# Edits to a minibinder against a Streptomyces type 11 methyltransferase

The target was methyltransferase type 11 from an unclassified Streptomyces, possibly a single domain of it.

Target sequence: MLDACCGRGHTTARLGAAGCSAVGVDISGQQIAQARSRYGAAPNTAFAVADVTALPGQASGFPVADRPFDRIHCLEAAFHLSPAGRRALLAEAFRVLRPGGRLVLVDFTWRTADPDTIHGLDPRGLLRAAWQIEGFEPLTRYLVHAEAAGFRVSRTVDWTRPVVERSLRLGAVLSRMAASRGGREVLGLRWAGLREFTEQDWQTTIATIDAHQSVGRGVGYSALVLDKPGAEGGRAR

Starting binder: MDDEEFFKKLFEKLKKITSFEDAEEEPEKSREERAKRAEKLFEDDGDNPDFPLEVVLSFLLKFLFLLILSRKK

Backbone model:
Amino acid sequence: MLDACCGRGHTTARLGAAGCSAVGVDISGQQIAQARSRYGAAPNTAFAVADVTALPGQASGFPVADRPFDRIHCLEAAFHLSPAGRRALLAEAFRVLRPGGRLVLVDFTWRTADPDTIHGLDPRGLLRAAWQIEGFEPLTRYLVHAEAAGFRVSRTVDWTRPVVERSLRLGAVLSRMAASRGGREVLGLRWAGLREFTEQDWQTTIATIDAHQSVGRGVGYSALVLDKPGAEGGRAR
Amino acid sequence: MDDEEFFKKLFEKLKKITSFEDAEEEPEKSREERAKRAEKLFEDDGDNPDFPLEVVLSFLLKFLFLLILSRKK
Repeated sequence: MLDACCGRGHTTARLGAAGCSAVGVDISGQQIAQARSRYGAAPNTAFAVADVTALPGQASGFPVADRPFDRIHCLEAAFHLSPAGRRALLAEAFRVLRPGGRLVLVDFTWRTADPDTIHGLDPRGLLRAAWQIEGFEPLTRYLVHAEAAGFRVSRTVDWTRPVVERSLRLGAVLSRMAASRGGREVLGLRWAGLREFTEQDWQTTIATIDAHQSVGRGVGYSALVLDKPGAEGGRAR
Repeated sequence: MDDEEFFKKLFEKLKKITSFEDAEEEPEKSREERAKRAEKLFEDDGDNPDFPLEVVLSFLLKFLFLLILSRKK
């Protein structure tokens, strides 16, 4: 199994401990160094520095077994890529999967493809300023790109309500607490660093939460279950 | 009850709930819970109907920590 964008390697190591032959890759040499330091002796586990949009071949010493992967997951990482980078990720995942293999891609998405609606969600430029990203892939475009890479879309699982909408409701409560003296005192007891906040710091916090409320109204969170066709079925759409 | 005594009692209650170790571990625990749910989707009949409240809290903690960390003087 390939853990694409594995970060510090927690998930890869757990899969290895469970008896799965697991490979974690990340473009960050620092993340892979930490993963190797912590999990380098873990059973069935390997880590490599790699770009998921241009994975190395077997001849390059990439720590892939003699055969392609049977399973790939990529969790909450693809939104850091450009639109072209996300297409390249899908193409590379398709290439390194065995026939009949499966990619599970979990990502934040735009709920609409309408550019004017998307533009109106982030008037303060929160995504670029705080997240260093241009934006999310609209879900409908993700599905088109997955099919263009050769995948069959087996399932789309919508987790927007339990993940995004619930977080927005809790964020609204936190914003109201940050706006009152009593609420700030309670927050400062939970997180002591907040006791040093100035009025400007509190107003910046409120504005940041409110900007996430605006962006979040258009954000989805979905799992795409993507199948590579079997050898005899290689003309799947 | 005066303000000092009120805050002392409230602070003692909150000390039992809060830890800096929790703040650093919570993002990794939440990622593991999401990873486990994604792994069930490799099974054809796998279903992942509910996310625990810990997943929701991890998104909010991530936003708050980005703000706090970006403010470091």

All structures and binding outcomes described here were computed by a predictive model, and none was measured experimentally.

## The binder's three helices

The first step, E28I/A38P in helix 2, was predicted to bind more loosely than the starting binder. Neither sequence could be placed reliably on the target, so no contacts explained the difference. Proline generally disrupts a helix, but its effect was not tested separately.

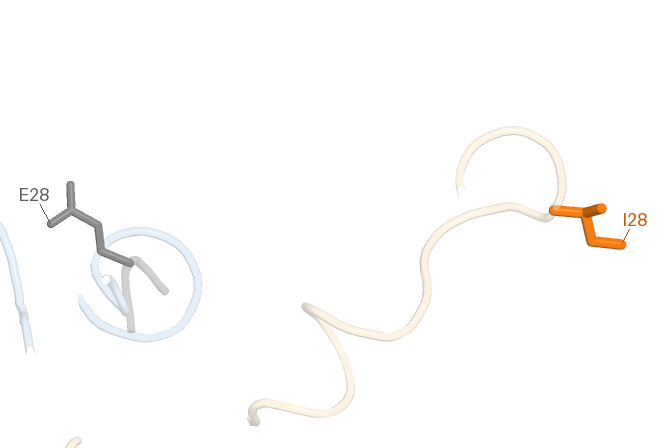
E28I, with the old binder overlaid on the new pose and no target residue near enough to draw; close-ups show old side chains in gray, new ones in orange and target residues in blue. Here and below, any dashes link polar atoms that lie close in one sampled model; the text goes by what most predictions agree on, which may be fewer bonds.

Introduced into the starting binder, F42D/L67Q was a setback for predicted binding. It made a hydrophobic residue polar in each of helices 2 and 3, possibly removing surface useful for packing, although the binding mode again remained uncertain.

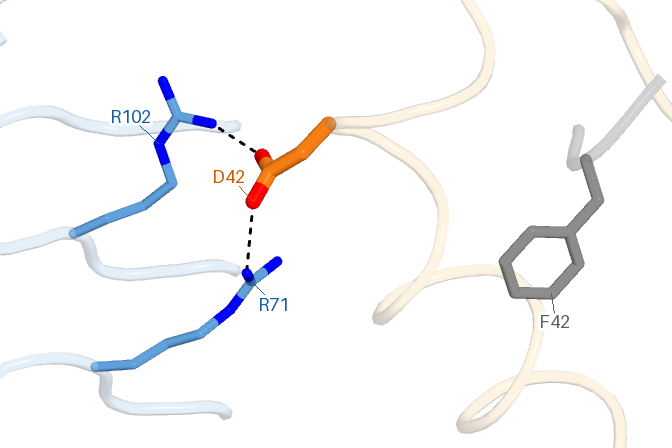
F42D beside target R71 and R102, with the old binder overlaid on the new pose.

F59Y left the computed affinity about as it was. This helix 3 variant did adopt a defined pose, in which the tyrosine lay against target F108 and hydrogen-bonded to target E76. These contacts brought no clear advantage, and the edit was not kept.

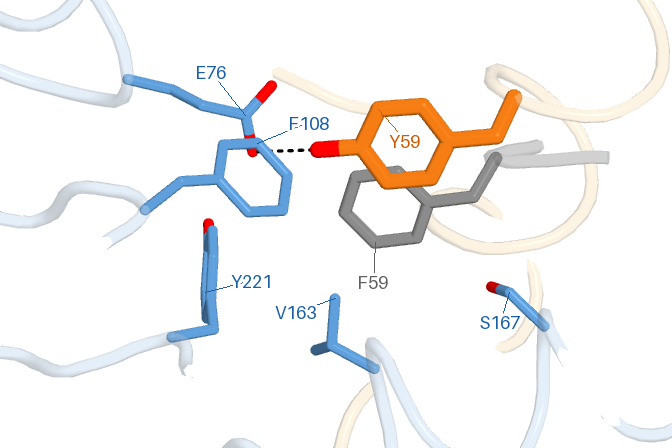
F59Y among target E76, F108, V163, S167 and Y221.

Following L10F, the modelled complex was about equally stable. The larger ring on helix 1 rested on target L170, a reasonable hydrophobic pairing, but the starting binder remained the working design.

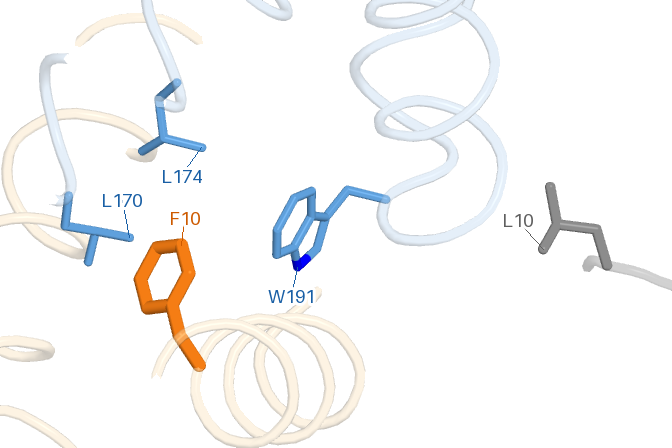
L10F near target L170, L174 and W191, with the old binder overlaid on the new pose.

## Helix 2 and the target's sheet

With R34M/L67V, the binder was expected to bind more strongly, and this variant became the working design. Where the starting binder had lacked a reliable pose, M34 now nestled among target L75, V106, W159 and Y221, and V67 in helix 3 met target F197. A flexible, uncharged methionine plausibly suited that largely nonpolar pocket better than arginine, though the two edits were not separated.

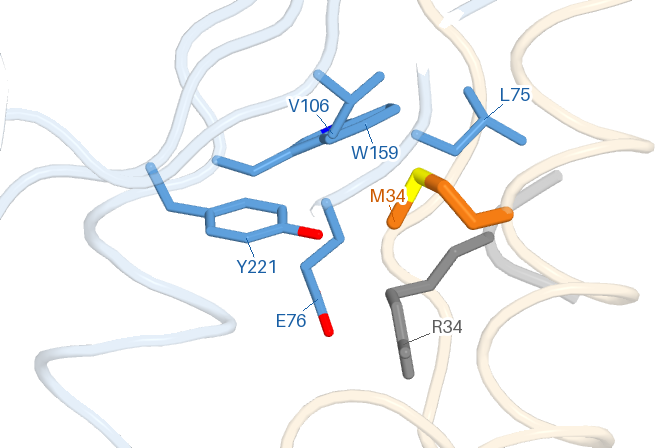
R34M among target L75, E76, V106, W159 and Y221.

For predicted binding, E32A/A38L was roughly neutral. Alanine at position 32 stayed against target H10 and R14 and hydrogen-bonded to target T11 through the backbone, but gave up the glutamate's salt bridge to R14. Binder A38 had only grazed the target's sheet, whereas leucine reached target L75 and W159. Meanwhile, binder M34 lost its hold on target V106 and Y221. Gains and losses may have cancelled, and neither edit was retained.

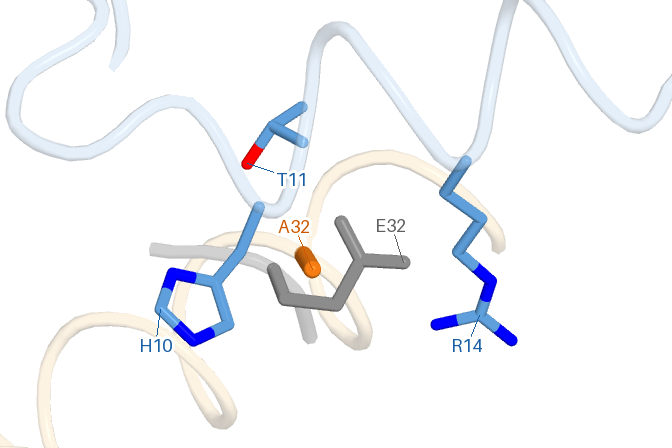
E32A next to target H10, T11 and R14.

K15S/F42I/D50E/F63I probably loosened the modelled complex relative to the working design. Binder F42 had spread across target M1, R71, I72, H73, R102 and V104, and isoleucine kept only R71, R102 and V104. In helix 3, I63 retained target T208 and H212 but lost T205 and I209. Binder S15 settled against target R190, which the lysine had merely brushed, while position 50 lost a marginal contact with target W159. Reduced aromatic packing was a possible cause, but no single edit could be blamed.

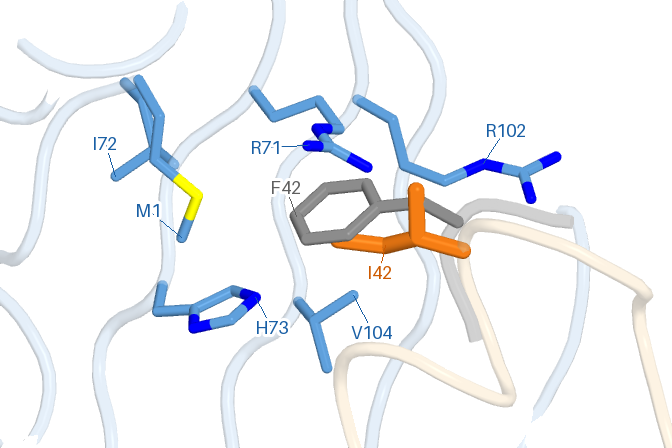
F42I against target M1, R71, I72, H73, R102 and V104.

Introduced alone, F42V was a setback for predicted binding. Valine preserved the backbone hydrogen bond to target R102, but its packing shrank to target R71 and R102. Farther along the interface, binder R31 lost its bonds to target D3, A4 and T11, and new backbone hydrogen bonds to target R155 apparently did not compensate. Valine may have been too small to seat this end of helix 2 in the same way. Phenylalanine was kept.

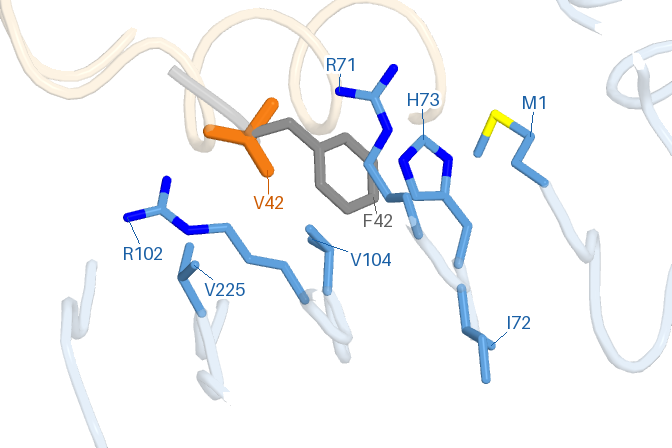
F42V with target M1, R71, I72, H73, R102, V104 and V225.

## The central helices and the start of helix 2

R31H/N48Q/V56F/F59M improved the computed affinity and was carried forward in full. Binder V56 had scarcely reached the target helix opposite it, whereas phenylalanine covered target V163, R166, S167 and L170. Nearby, M59 kept target F108 and exchanged W131 for V163 and Y221.

The other edits gave up polar contacts. Binder R31 had formed a salt bridge with target D3 and hydrogen bonds to target A4, C5 and T11, while histidine hydrogen-bonded to D3 and leaned on T11 and L75. In the binder's loop, Q48 stayed on target V157 without the asparagine's hydrogen bond to target R155. Fuller nonpolar packing around positions 56 and 59 offered a plausible explanation, but the edits were assessed only as a group.

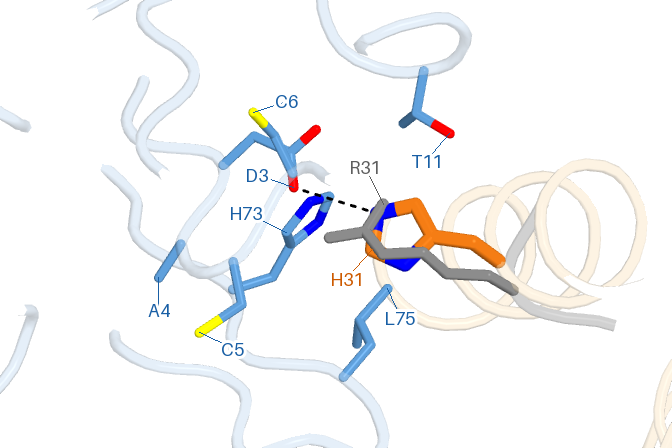
R31H near target D3, A4, C5, C6, T11, H73 and L75.

Following E24L, the modelled complex was more stable, and the edit joined the working design. Both glutamate and leucine at this helix 2 position made only glancing contact with target R8. A hydrogen bond appeared between binder Q48 and the backbone of target D158, far from the edit, so local contacts did not explain the gain.

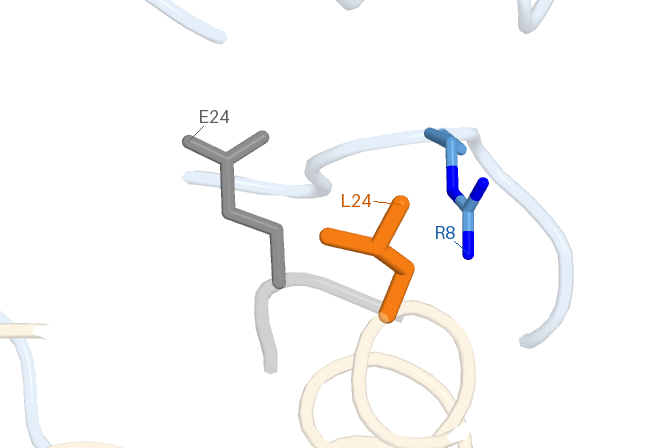
E24L beside target R8.

## Flanking helices and the connecting loop

With E28G/P52T, the binder was expected to bind far less strongly, and the variant was discarded. Binder E28 had formed salt bridges with target R8 and R38 and lain against target H10, whereas P52, in the loop, had no persistent contact. The variant no longer had a dependable pose. Glycine removed a charge complementary to this basic patch and may have weakened helix 2, while losing proline may have made the loop more flexible. Either could have contributed.

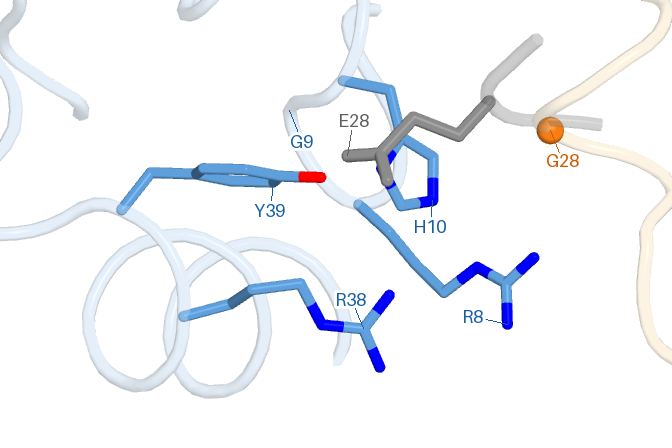
E28G near target R8, G9, H10, R38 and Y39.

For predicted binding, F6W/P49V was strongly detrimental. Tryptophan in helix 1 lay on target R166, as phenylalanine had. Valine still touched target W159 but lacked the backbone hydrogen bond made at P49, and neighboring binder Q48 lost its contacts with target V157 and D158. This suggested that proline had held the loop in a useful shape, although a cost from the bulkier W6 could not be excluded.

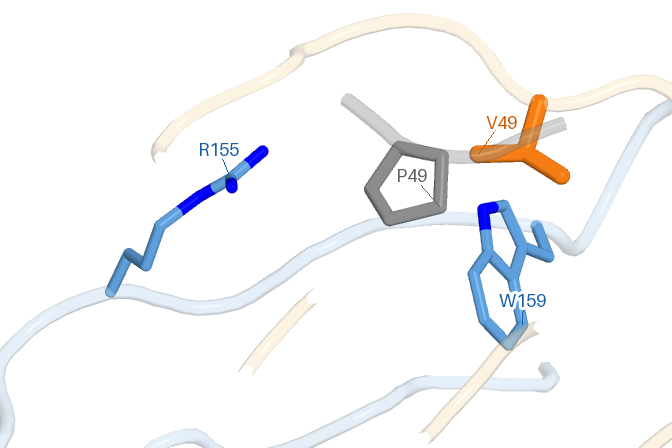
P49V beside target R155 and W159.

F7M/L64F was predicted to bind much more loosely than the working design. Position 7 shifted from target R166 to L170. Binder L64 had fitted against target W191, but the larger phenylalanine hardly engaged it. Binder I17 also lost its backbone hydrogen bond to target R190, and binder K62 left target W131. The pair may have disturbed how helices 1 and 3 sat together on the target, and it was not retained.

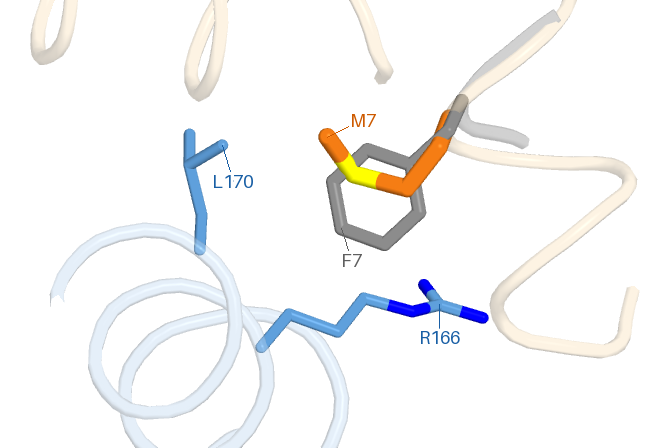
F7M near target R166 and L170.

## Aromatic sites on helices 3 and 2

Introduced into the working design, K8D/F63I was a setback for predicted binding. Neither lysine nor aspartate at position 8 engaged the target consistently. Binder F63 had spanned target W131, I209 and H212, but isoleucine reached only H212. Both variants containing F63I thus lost I209 and fared worse, which suggested a need for the ring without isolating its effect.

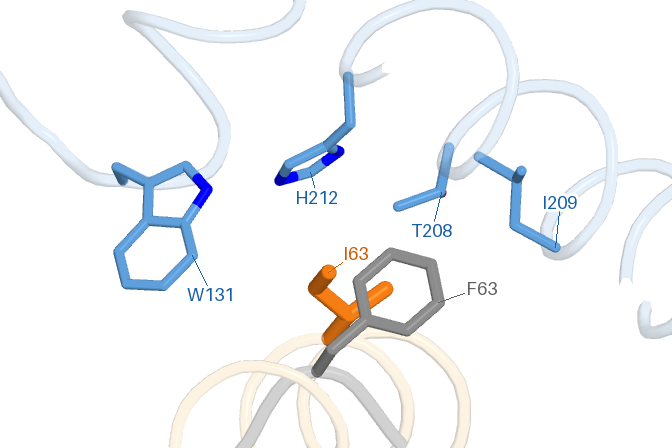
F63I among target W131, T208, I209 and H212.

F42I alone left the computed affinity about unchanged and was not adopted. Isoleucine kept target R71 and V104 and the backbone hydrogen bond to R102, while giving up the rest of the phenylalanine's packing. Binder A38 picked up target H73, and binder L41 moved from target R102 and V104 to R155. The full ring was therefore dispensable in this background. Unlike valine, isoleucine still reached V104, which may explain its better showing, although the two were tested in different working designs.

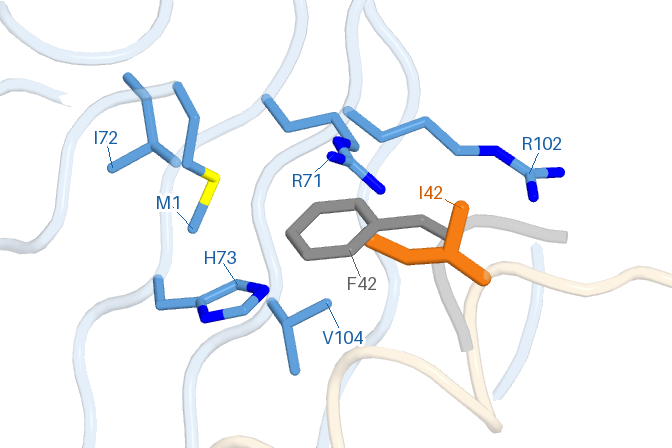
F42I at the site formed by target M1, R71, I72, H73, R102 and V104.

## The complete interface

The best design carried E24L/R31H/R34M/N48Q/V56F/F59M/L67V. It was predicted to bind far better than the starting binder, with a confidently modelled interface.

Final binder: MDDEEFFKKLFEKLKKITSFEDALEEPEKSHEEMAKRAEKLFEDDGDQPDFPLEVFLSMLLKFLFLVILSRKK

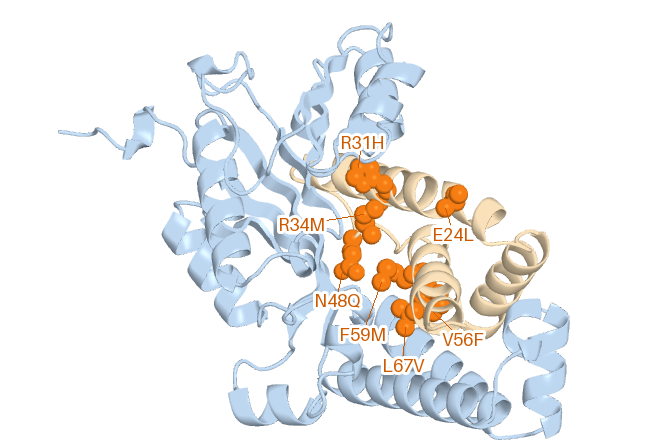
The final complex, with the target in pale blue, the binder in pale orange and side chains differing from the start as orange spheres.

The predictions favored a broad hydrophobic interface bordered by acidic residues, though most positions were changed only in groups. On helix 2, they favored methionine at 34 for the pocket around target V106 and W159, and phenylalanine or isoleucine at 42 for the sheet around target V104. On helix 3, the preferred set was F56 against target V163 and L170, M59 against F108, F63 against W131 and I209, and the aliphatic L64 and V67 against W191 and W131, respectively. Leucine at 24 also helped, for unclear reasons.

Among the polar contacts, binder H31 hydrogen-bonded to target D3, and binder E28 paired with target R8 and R38. Other acidic binder residues met target R14, R71, R102, R166 and R169, while the loop at binder Q48 and P49 bonded to target D158 and W159.

The predictions argued against valine at 42. With less certainty about the individual edits, they also disfavored removing the charge at 28, replacing the loop prolines, shrinking F63, enlarging L64 or altering the helix 1 phenylalanines that lay on target R166.